The target is the bacteriocin immunity protein of Leuconostoc fallax.

Target sequence: MKNKRMDAVLEAFNNAYNDPAAMAFPGIADILTKYQPKMNHTAINRSVISALGHDLHIYALLNLGKTSETVNTLIVALGRSWDQDNFAKGISLTLF

Starting binder sequence: SKEEIIKKVIELLEEAAKSNDYSSVKDIARFVLKQGLDEDDIREIAKQVVEKFGDNYRILFLAYDLLRLVKLFEEKKENQ

Co-folded model of the target and the binder:
Amino acid sequence: MKNKRMDAVLEAFNNAYNDPAAMAFPGIADILTKYQPKMNHTAINRSVISALGHDLHIYALLNLGKTSETVNTLIVALGRSWDQDNFAKGISLTLF
Amino acid sequence: SKEEIIKKVIELLEEAAKSNDYSSVKDIARFVLKQGLDEDDIREIAKQVVEKFGDNYRILFLAYDLLRLVKLFEEKKENQ
Repeated sequence: MKNKRMDAVLEAFNNAYNDPAAMAFPGIADILTKYQPKMNHTAINRSVISALGHDLHIYALLNLGKTSETVNTLIVALGRSWDQDNFAKGISLTLF
Repeated sequence: SKEEIIKKVIELLEEAAKSNDYSSVKDIARFVLKQGLDEDDIREIAKQVVEKFGDNYRILFLAYDLLRLVKLFEEKKENQ
């Protein structure tokens, strides 16, 4: 079953995973490599999204948001996929 | 004091998450800028959010959005 937000997560993950700037951050490289086997339509689910989003948000917060643009895009996509109603309405407007 | 300001910021983030009030993140960012917090203060906010709310995905994301908004507002203020 397709979900636009899950498709956005898979695309954003692929972009970050293949981005040398993102992978240059050791914590990011470790996190993305950990979840890469589950980043496909067969394996992806809400548990995977929650765990990946949790790891990336903690790293990004402790690194004061100093990540790549591709990782920032992935973090936003994960948040939108996690919090269906309120997050999608409010946070998109707040970012710009 | 800076400790009181940081505590207030964290309280405001928690309340915004509980109330589903995403527009308050902008007001929190303006509050942070008005207080003149430095990078070490911002790092302390991030550390306390992770320590206290590491299992609360919504607060984690709102805090991340707050930090990005503070940086954006600082850049716009300096350029205008």

All structures and effects described here were predicted by a structural model and, although plausible, have not been verified by measurement.

The first mutant was Tyr64→Phe, in helix 4 of the binder. The tyrosine lay against the target's Ala60 and Ile75 and hydrogen-bonded to its Asn72. In this mutant, predicted recognition of the target was about equal to that of the starting design, which remained the template, the best design so far. Phenylalanine kept both nonpolar contacts and rested against Asn72, suggesting that the hydroxyl was dispensable.

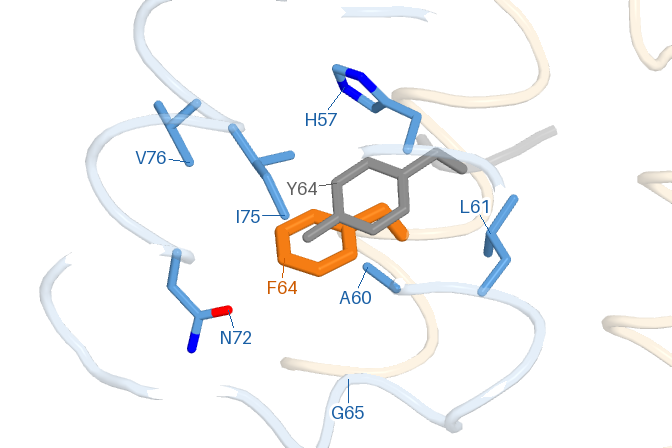
Tyr64→Phe, with the old side chain in gray, the new one in orange and target residues, including Ala60, Asn72 and Ile75, in blue. Throughout, dashed lines are the polar contacts of just the one model drawn; some don't hold up in repeat predictions, and the text doesn't count them.

Next came Asn20→Tyr in a loop, Val49→Asp in helix 3 and Arg68→Phe in helix 4. The old residues only grazed the target's Asn86, Leu61 and Leu95, respectively. For this mutant, binding was expected to be weaker than the template's, and it was dropped. The model could not place the binder reliably, so there were no new contacts to interpret. A carboxylate near a leucine may have been costly, but no mutation could be singled out.

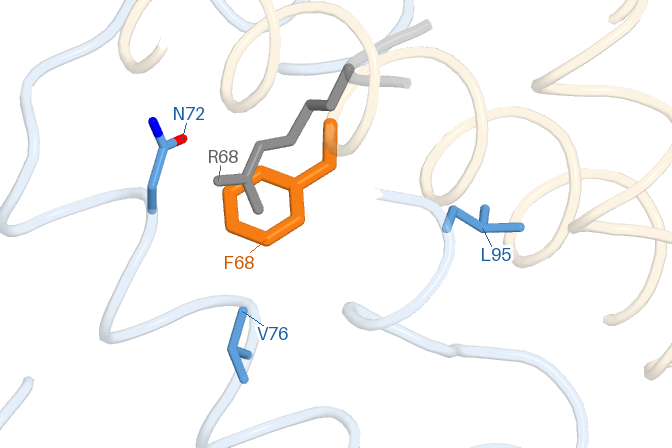
Arg68→Phe with the target's Asn72, Val76 and Leu95.

Leu67→Ile altered a helix 4 residue that rested on the target's Leu61. According to the model, the mutation left binding essentially unaffected, and the template stayed. Isoleucine touched the target's Leu61 and Leu64, while the binder's Arg68 gained contact with the target's Asn72. An equally large hydrophobic side chain apparently served just as well.

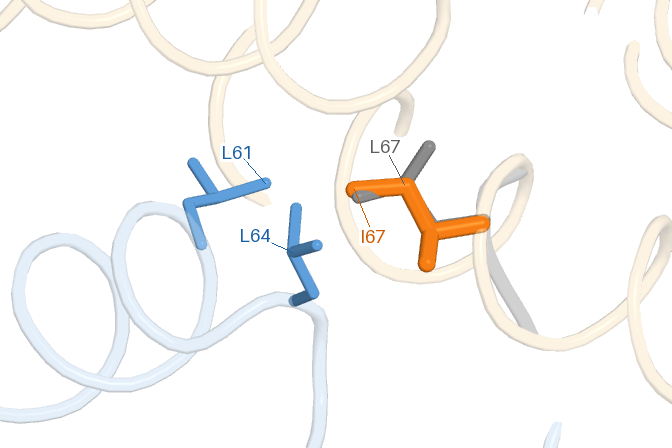
Leu67→Ile with the target's Leu61 and Leu64.

Asn20→Leu, Ile42→Phe and Leu69→Gln were made together. Asn20 and the helix 3 residue Ile42 brushed the target's Asn86 and Leu64, respectively, while Leu69 in helix 4 lay on its Thr94. Predicted recognition was about the same as the template's, and none of the mutations was kept. Phe42 settled against the target's Leu64, but Leu20 and Gln69 made no lasting contact. The changes may have been minor individually or may have offset one another.

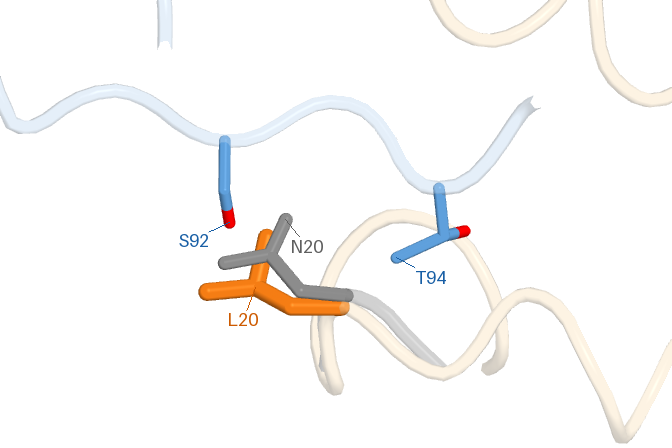
Asn20→Leu with the target's Ser92 and Thr94, the old binder superimposed on the new pose.

Ala46→Met lengthened a helix 3 side chain that touched the target's Leu61. Binding was expected to be far stronger than the template's, and this mutant became the new template. Methionine met the same leucine. Elsewhere, the binder's Tyr57 gained contact with the target's Ser50, and its Arg43 came close to the target's like-charged Lys66. Alanine offers only a methyl group, so the long, flexible methionine probably filled the space beside Leu61 better and buried more nonpolar surface.

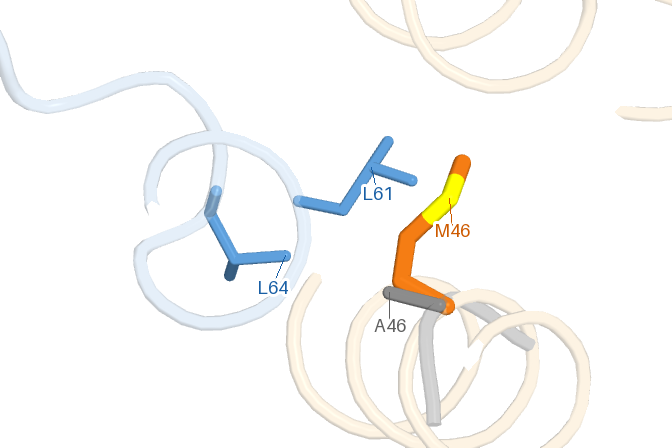
Ala46→Met with the target's Leu61 and Leu64.

Leu60→Phe introduced a ring in helix 4, where leucine now sat against the target's Ile58 and Leu61. According to the model, it decreased binding, and it was discarded. Phenylalanine kept those partners and reached the target's His54 and His57, while the binder's Tyr22 lost a hydrogen bond to the target's Asp83 and contact with its Asn86. The rigid ring may have been too bulky, since touching more residues does not guarantee a better fit.

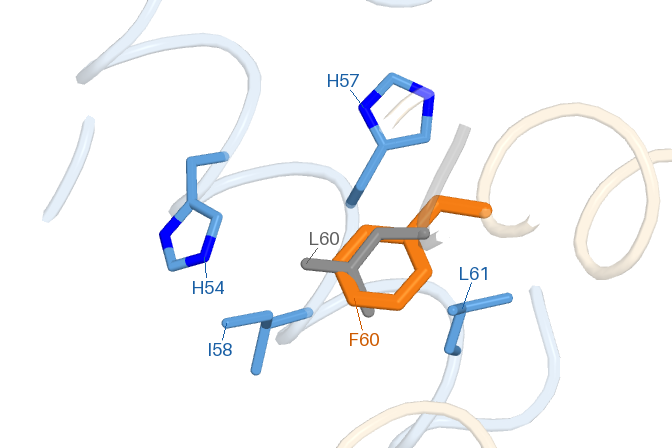
Leu60→Phe with the target's His54, His57, Ile58 and Leu61.

Another mutant combined Glu39→Arg in helix 3 with Ala63→Glu and Lys71→Asn in helix 4. Glu39 lay on the target's Leu64 and formed a salt bridge with its Lys66, Ala63 touched the target's Leu61, and Lys71 had no stable partner. Predicted recognition was far poorer than in the template, which was retained. No dependable binding arrangement emerged. Arginine could have replaced attraction to Lys66 with repulsion, and glutamate could have forced a charge against Leu61, but these effects were not separated.

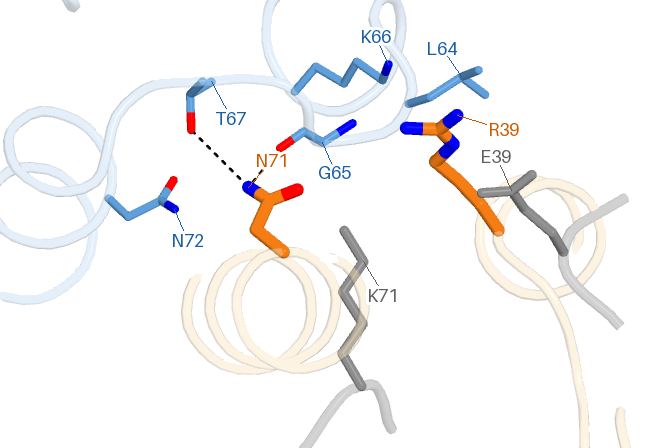
Glu39→Arg and Lys71→Asn with target residues including Leu64, Lys66 and Asn72.

Leu60→Tyr returned to the binder leucine that contacted the target's Ile58 and Leu61. Binding was expected to be weaker than the template's, so leucine stayed. Like phenylalanine, tyrosine spread across the target's His54, His57, Ile58 and Leu61. With both rings faring poorly, size or shape was a likelier cause than the hydroxyl.

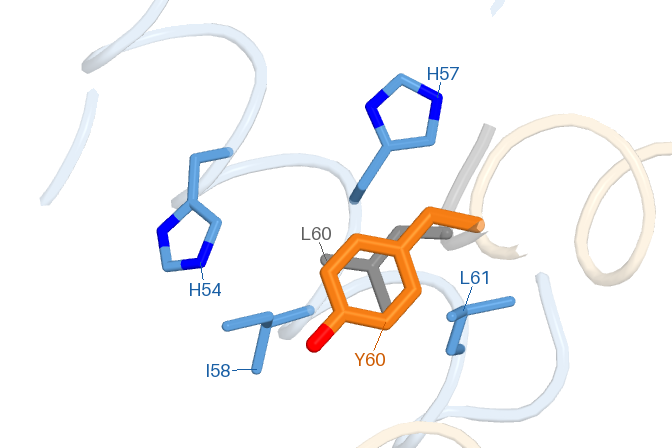
Leu60→Tyr with the target's His54, His57, Ile58 and Leu61.

Leu67→Val shortened a side chain that, in the current template, leaned on the target's Leu64. According to the model, this decreased binding, and it was not kept. Valine still touched that leucine. Since isoleucine had been tolerated in the starting design, the likelier problem was the missing carbon, and the looser packing it implied, rather than branching near the backbone.

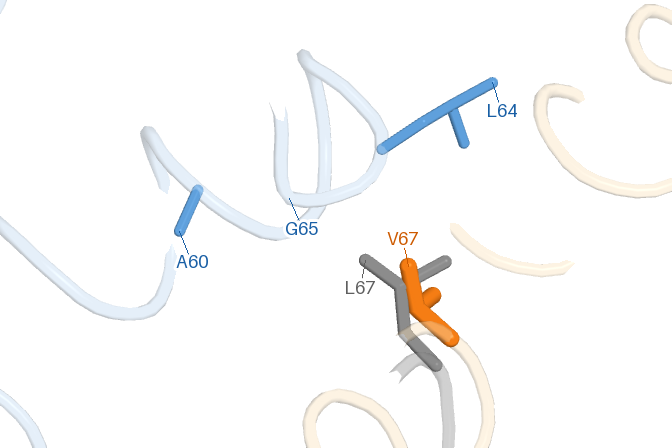
Leu67→Val with the target's Ala60, Leu64 and Gly65.

Arg43→Ile removed a charge from helix 3, where arginine lay along the target's Leu64 and near its positively charged Lys66. Predicted recognition was poorer than in the template, and the mutation was set aside. Isoleucine contacted the target's Leu62 and Leu64, and the binder's Ile42 also settled on Leu64. Added nonpolar contact and the removal of a like charge both looked helpful, so the contacts did not explain the result.

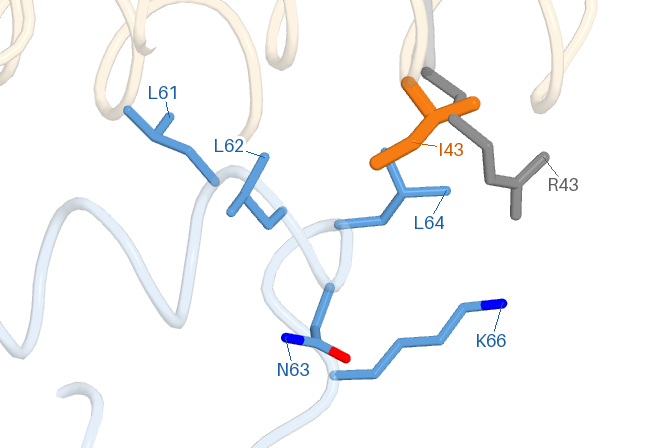
Arg43→Ile with target residues including Leu62, Leu64 and Lys66.

Leu69→Asp put a charge in place of the binder leucine that touched the target's Thr94. Binding was expected to be on par with the template's, and the template was unchanged. Aspartate found no regular partner, and the binder's Tyr22 lost contact with the target's Asn86. As the earlier glutamine had hinted, the contact with Thr94 seemed to contribute little.

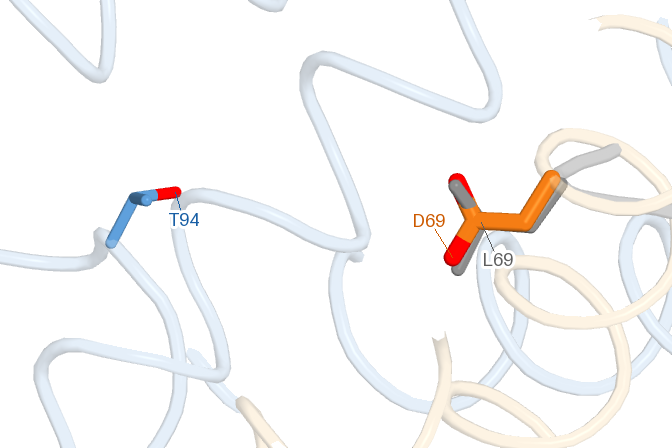
Leu69→Asp with the target's Thr94.

Leu60→Ile reshaped the side chain facing the target's Ile58 and Leu61. According to the model, binding was largely unaffected, and leucine was retained. Isoleucine kept both partners and added the target's His57. The binder's Tyr22 lost its contacts with the target's Asp83 and Asn86, and its Tyr57 left the target's Trp82. Because the same Tyr22 losses came without a penalty here, they probably did not explain the phenylalanine result. Position 60 seemed to prefer a medium-sized aliphatic residue.

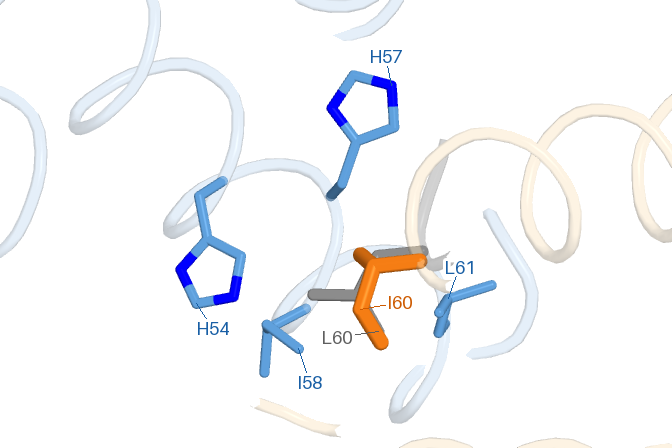
Leu60→Ile with the target's His54, His57, Ile58 and Leu61.

Leu62→Tyr changed a residue in the binder's helix 4 that had no persistent contact with the target. Predicted recognition was about equal to the template's, and the mutation was not adopted. Tyrosine found no partner either, which probably explained the tolerance. The binder's Tyr22 again let go of the target's Asp83 and Asn86, and its Phe61 lost contact with the target's His57, at no evident cost.

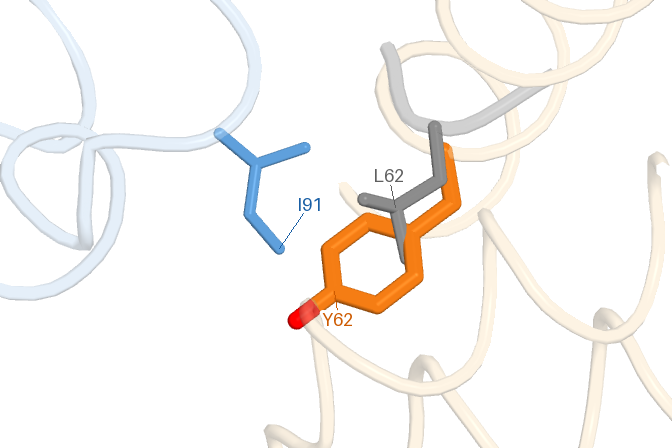
Leu62→Tyr with the target's Ile91.

Leu67→Gln placed a polar amide where the binder's leucine met the target's Leu64. Binding was expected to be weaker than the template's, and leucine stayed. Glutamine still touched Leu64 and hydrogen-bonded to the target backbone at Leu61 and Gly65, while the binder's Tyr57 lost contact with the target's Ser50. An amide must give up bonds to water to make such bonds, and here the exchange probably failed to repay the lost hydrophobic packing.

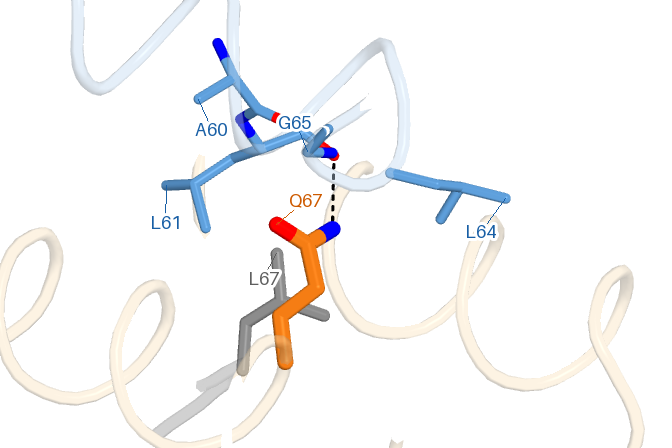
Leu67→Gln with the target's Ala60, Leu61, Leu64 and Gly65.

Arg43→Leu again replaced the arginine beside the target's Leu64 and Lys66. According to the model, it left binding about the same, and the template stood. Leucine touched the target's Leu62 and Leu64 and the binder's Ile42 met Leu64, just as in the isoleucine mutant. The positive charge was evidently not essential. Isoleucine may have fared worse because its branch next to the backbone suits a helix less well than leucine or arginine does.

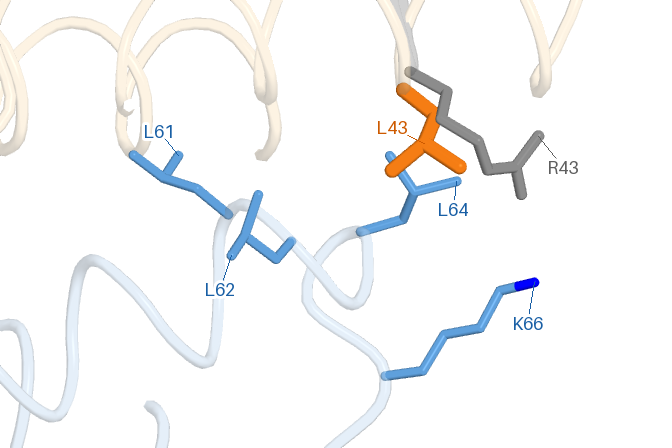
Arg43→Leu with the target's Leu61, Leu62, Leu64 and Lys66.

Val49→Ile, Tyr57→Met and Tyr64→Phe came as a set. Val49 had no stable target contact, while Tyr57 in helix 4 spanned the target's Ser50, Gly53, His54, His57 and Trp82. Tyr64 touched the target's His57, Ala60, Leu61 and Ile75 and hydrogen-bonded to its Asn72. Predicted recognition improved over the template, and all three mutations were carried forward. Ile49 just reached the target's Leu61, Met57 lay on its Gly53, His54 and Trp82, and Phe64 met its His57, Ala60, Asn72 and Ile75. The more nonpolar surface may have fitted better, but credit could not be divided. Tyr64→Phe had been neutral alone, though on an earlier template.

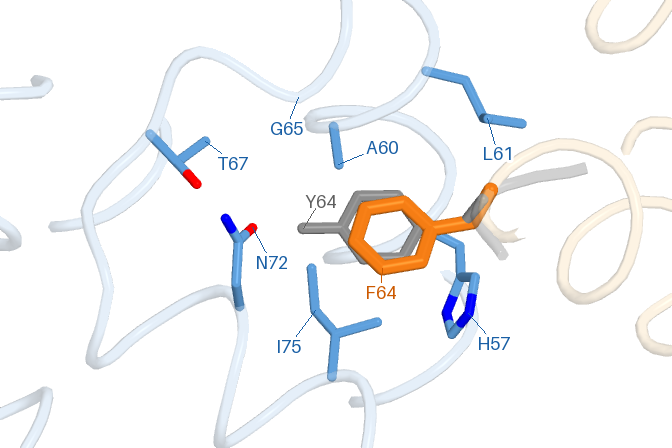
Tyr64→Phe with target residues including His57, Ala60, Asn72 and Ile75.

Asn20→Gln, Met46→Leu and Met57→Arg followed. Asn20 had no regular partner, Met46 rested on the target's Leu61, and Met57 lay against its Gly53, His54 and Trp82. Binding was expected to be far weaker than the template's, and the mutant was discarded. Gln20 touched the target's Asn86, Leu46 stayed on Leu61, and Arg57 kept methionine's partners while adding hydrogen bonds to the target's Ser50. The binder's Lys71 bonded to the target backbone at Leu64, but its Tyr22 and Leu67 lost the target's Phe87 and Leu61, respectively. Shorter reach at position 46 or a partly buried charge at 57 could have outweighed the new bonds, although neither was tested alone.

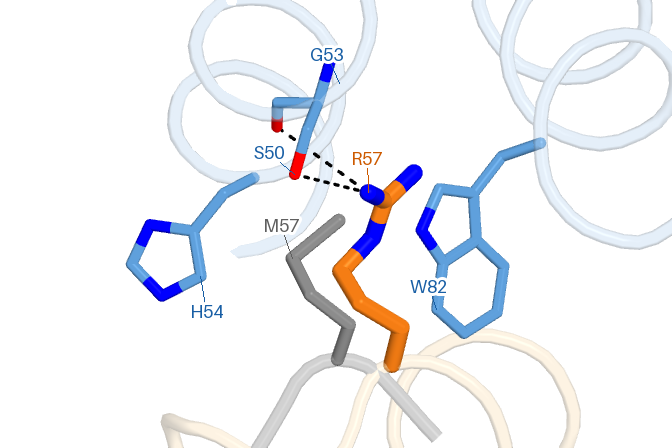
Met57→Arg with the target's Ser50, Gly53, His54 and Trp82.

Phe61→His altered a helix 4 ring that contacted the target's His57, Gly79, Trp82 and Phe87. According to the model, it increased binding, and the mutant became the template. Histidine stayed against Gly79 and hydrogen-bonded to the target's His57, while giving up Trp82 and Phe87. The binder's Tyr22 and Phe64 also lost contact with the target's Phe87 and His57, respectively. A smaller ring with a well-placed polar partner apparently suited this site better than a wider nonpolar contact.

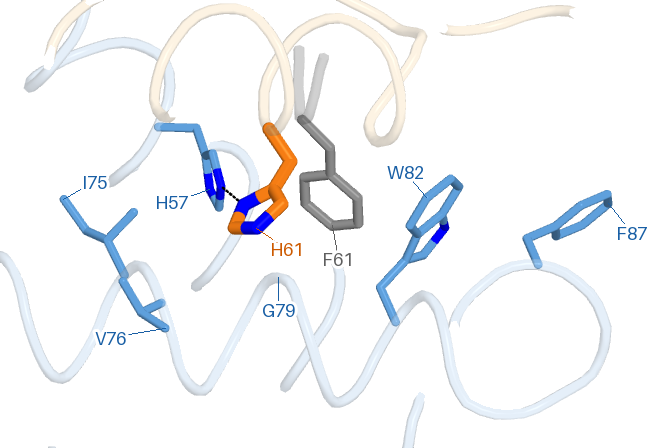
Phe61→His with target residues including His57, Gly79, Trp82 and Phe87.

Ile42→Phe, Arg43→Lys and Met46→Ala all lay in helix 3. Ile42 grazed the target's Leu64, Arg43 lay on that leucine near the target's Lys66, and Met46 rested on its Leu61. Predicted recognition was far poorer than in the template, and none was kept. Phe42 and Lys43 both touched Leu64, and Ala46 still touched Leu61. The binder's Arg58 gained a salt bridge with the target's Asp83, and its His61 met the target's Val76. Losing methionine was the likeliest cause, given its large effect when introduced alone, but the other mutations could have contributed.

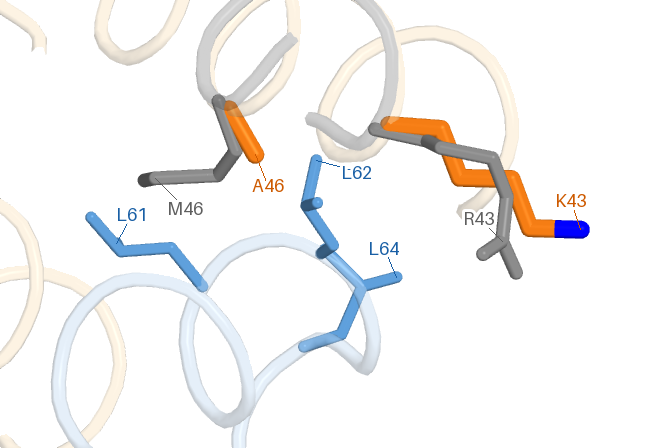
Met46→Ala and Arg43→Lys with the target's Leu61, Leu62 and Leu64.

The best design overall carried Ala46→Met, Val49→Ile, Tyr57→Met, Phe61→His and Tyr64→Phe. It was predicted to bind far better than the starting design, with a confidently modelled interface.

Final binder sequence: SKEEIIKKVIELLEEAAKSNDYSSVKDIARFVLKQGLDEDDIREIMKQIVEKFGDNMRILHLAFDLLRLVKLFEEKKENQ

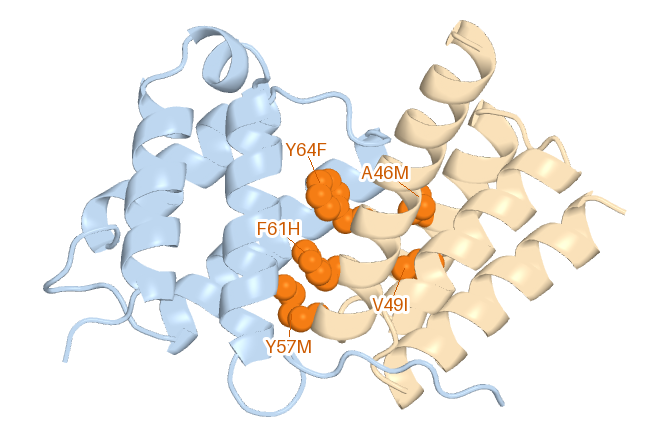
The final complex, with the target in pale blue, the binder in pale orange and side chains that differ from the start as orange spheres.

The predictions favored a binder whose helices 3 and 4 closely covered the hydrophobic patch formed by the target's Ile58, Leu61, Leu62 and Leu64. The clearest preference was for methionine at binder position 46, against the target's Leu61. Positions 60 and 67 favored leucine, with isoleucine tolerated, and the binder's Val50 and Ala63 added further nonpolar contact.

Beside that patch, the predictions favored histidine at binder position 61, hydrogen-bonded to the target's His57. Tyrosine or phenylalanine served at position 64, against the target's Ala60, Asn72 and Ile75. Methionine at 57, on the target's Trp82, and isoleucine at 49 were supported only as part of a combination. The binder's Glu39 kept its salt bridge to the target's Lys66, and its Gly54 kept a backbone hydrogen bond to the target's His54, though neither was tested in isolation. Binder positions 62 and 69 appeared permissive.

The predictions disfavored phenylalanine or tyrosine at binder position 60, a smaller or polar residue at 67, and isoleucine at 43, where arginine or leucine served. Combinations that removed Met46, placed acidic residues near the target's Leu61 or reversed the charge facing its Lys66 also fared poorly. Throughout, the apparent fit of a side chain was a better guide to predicted binding than how many residues it touched.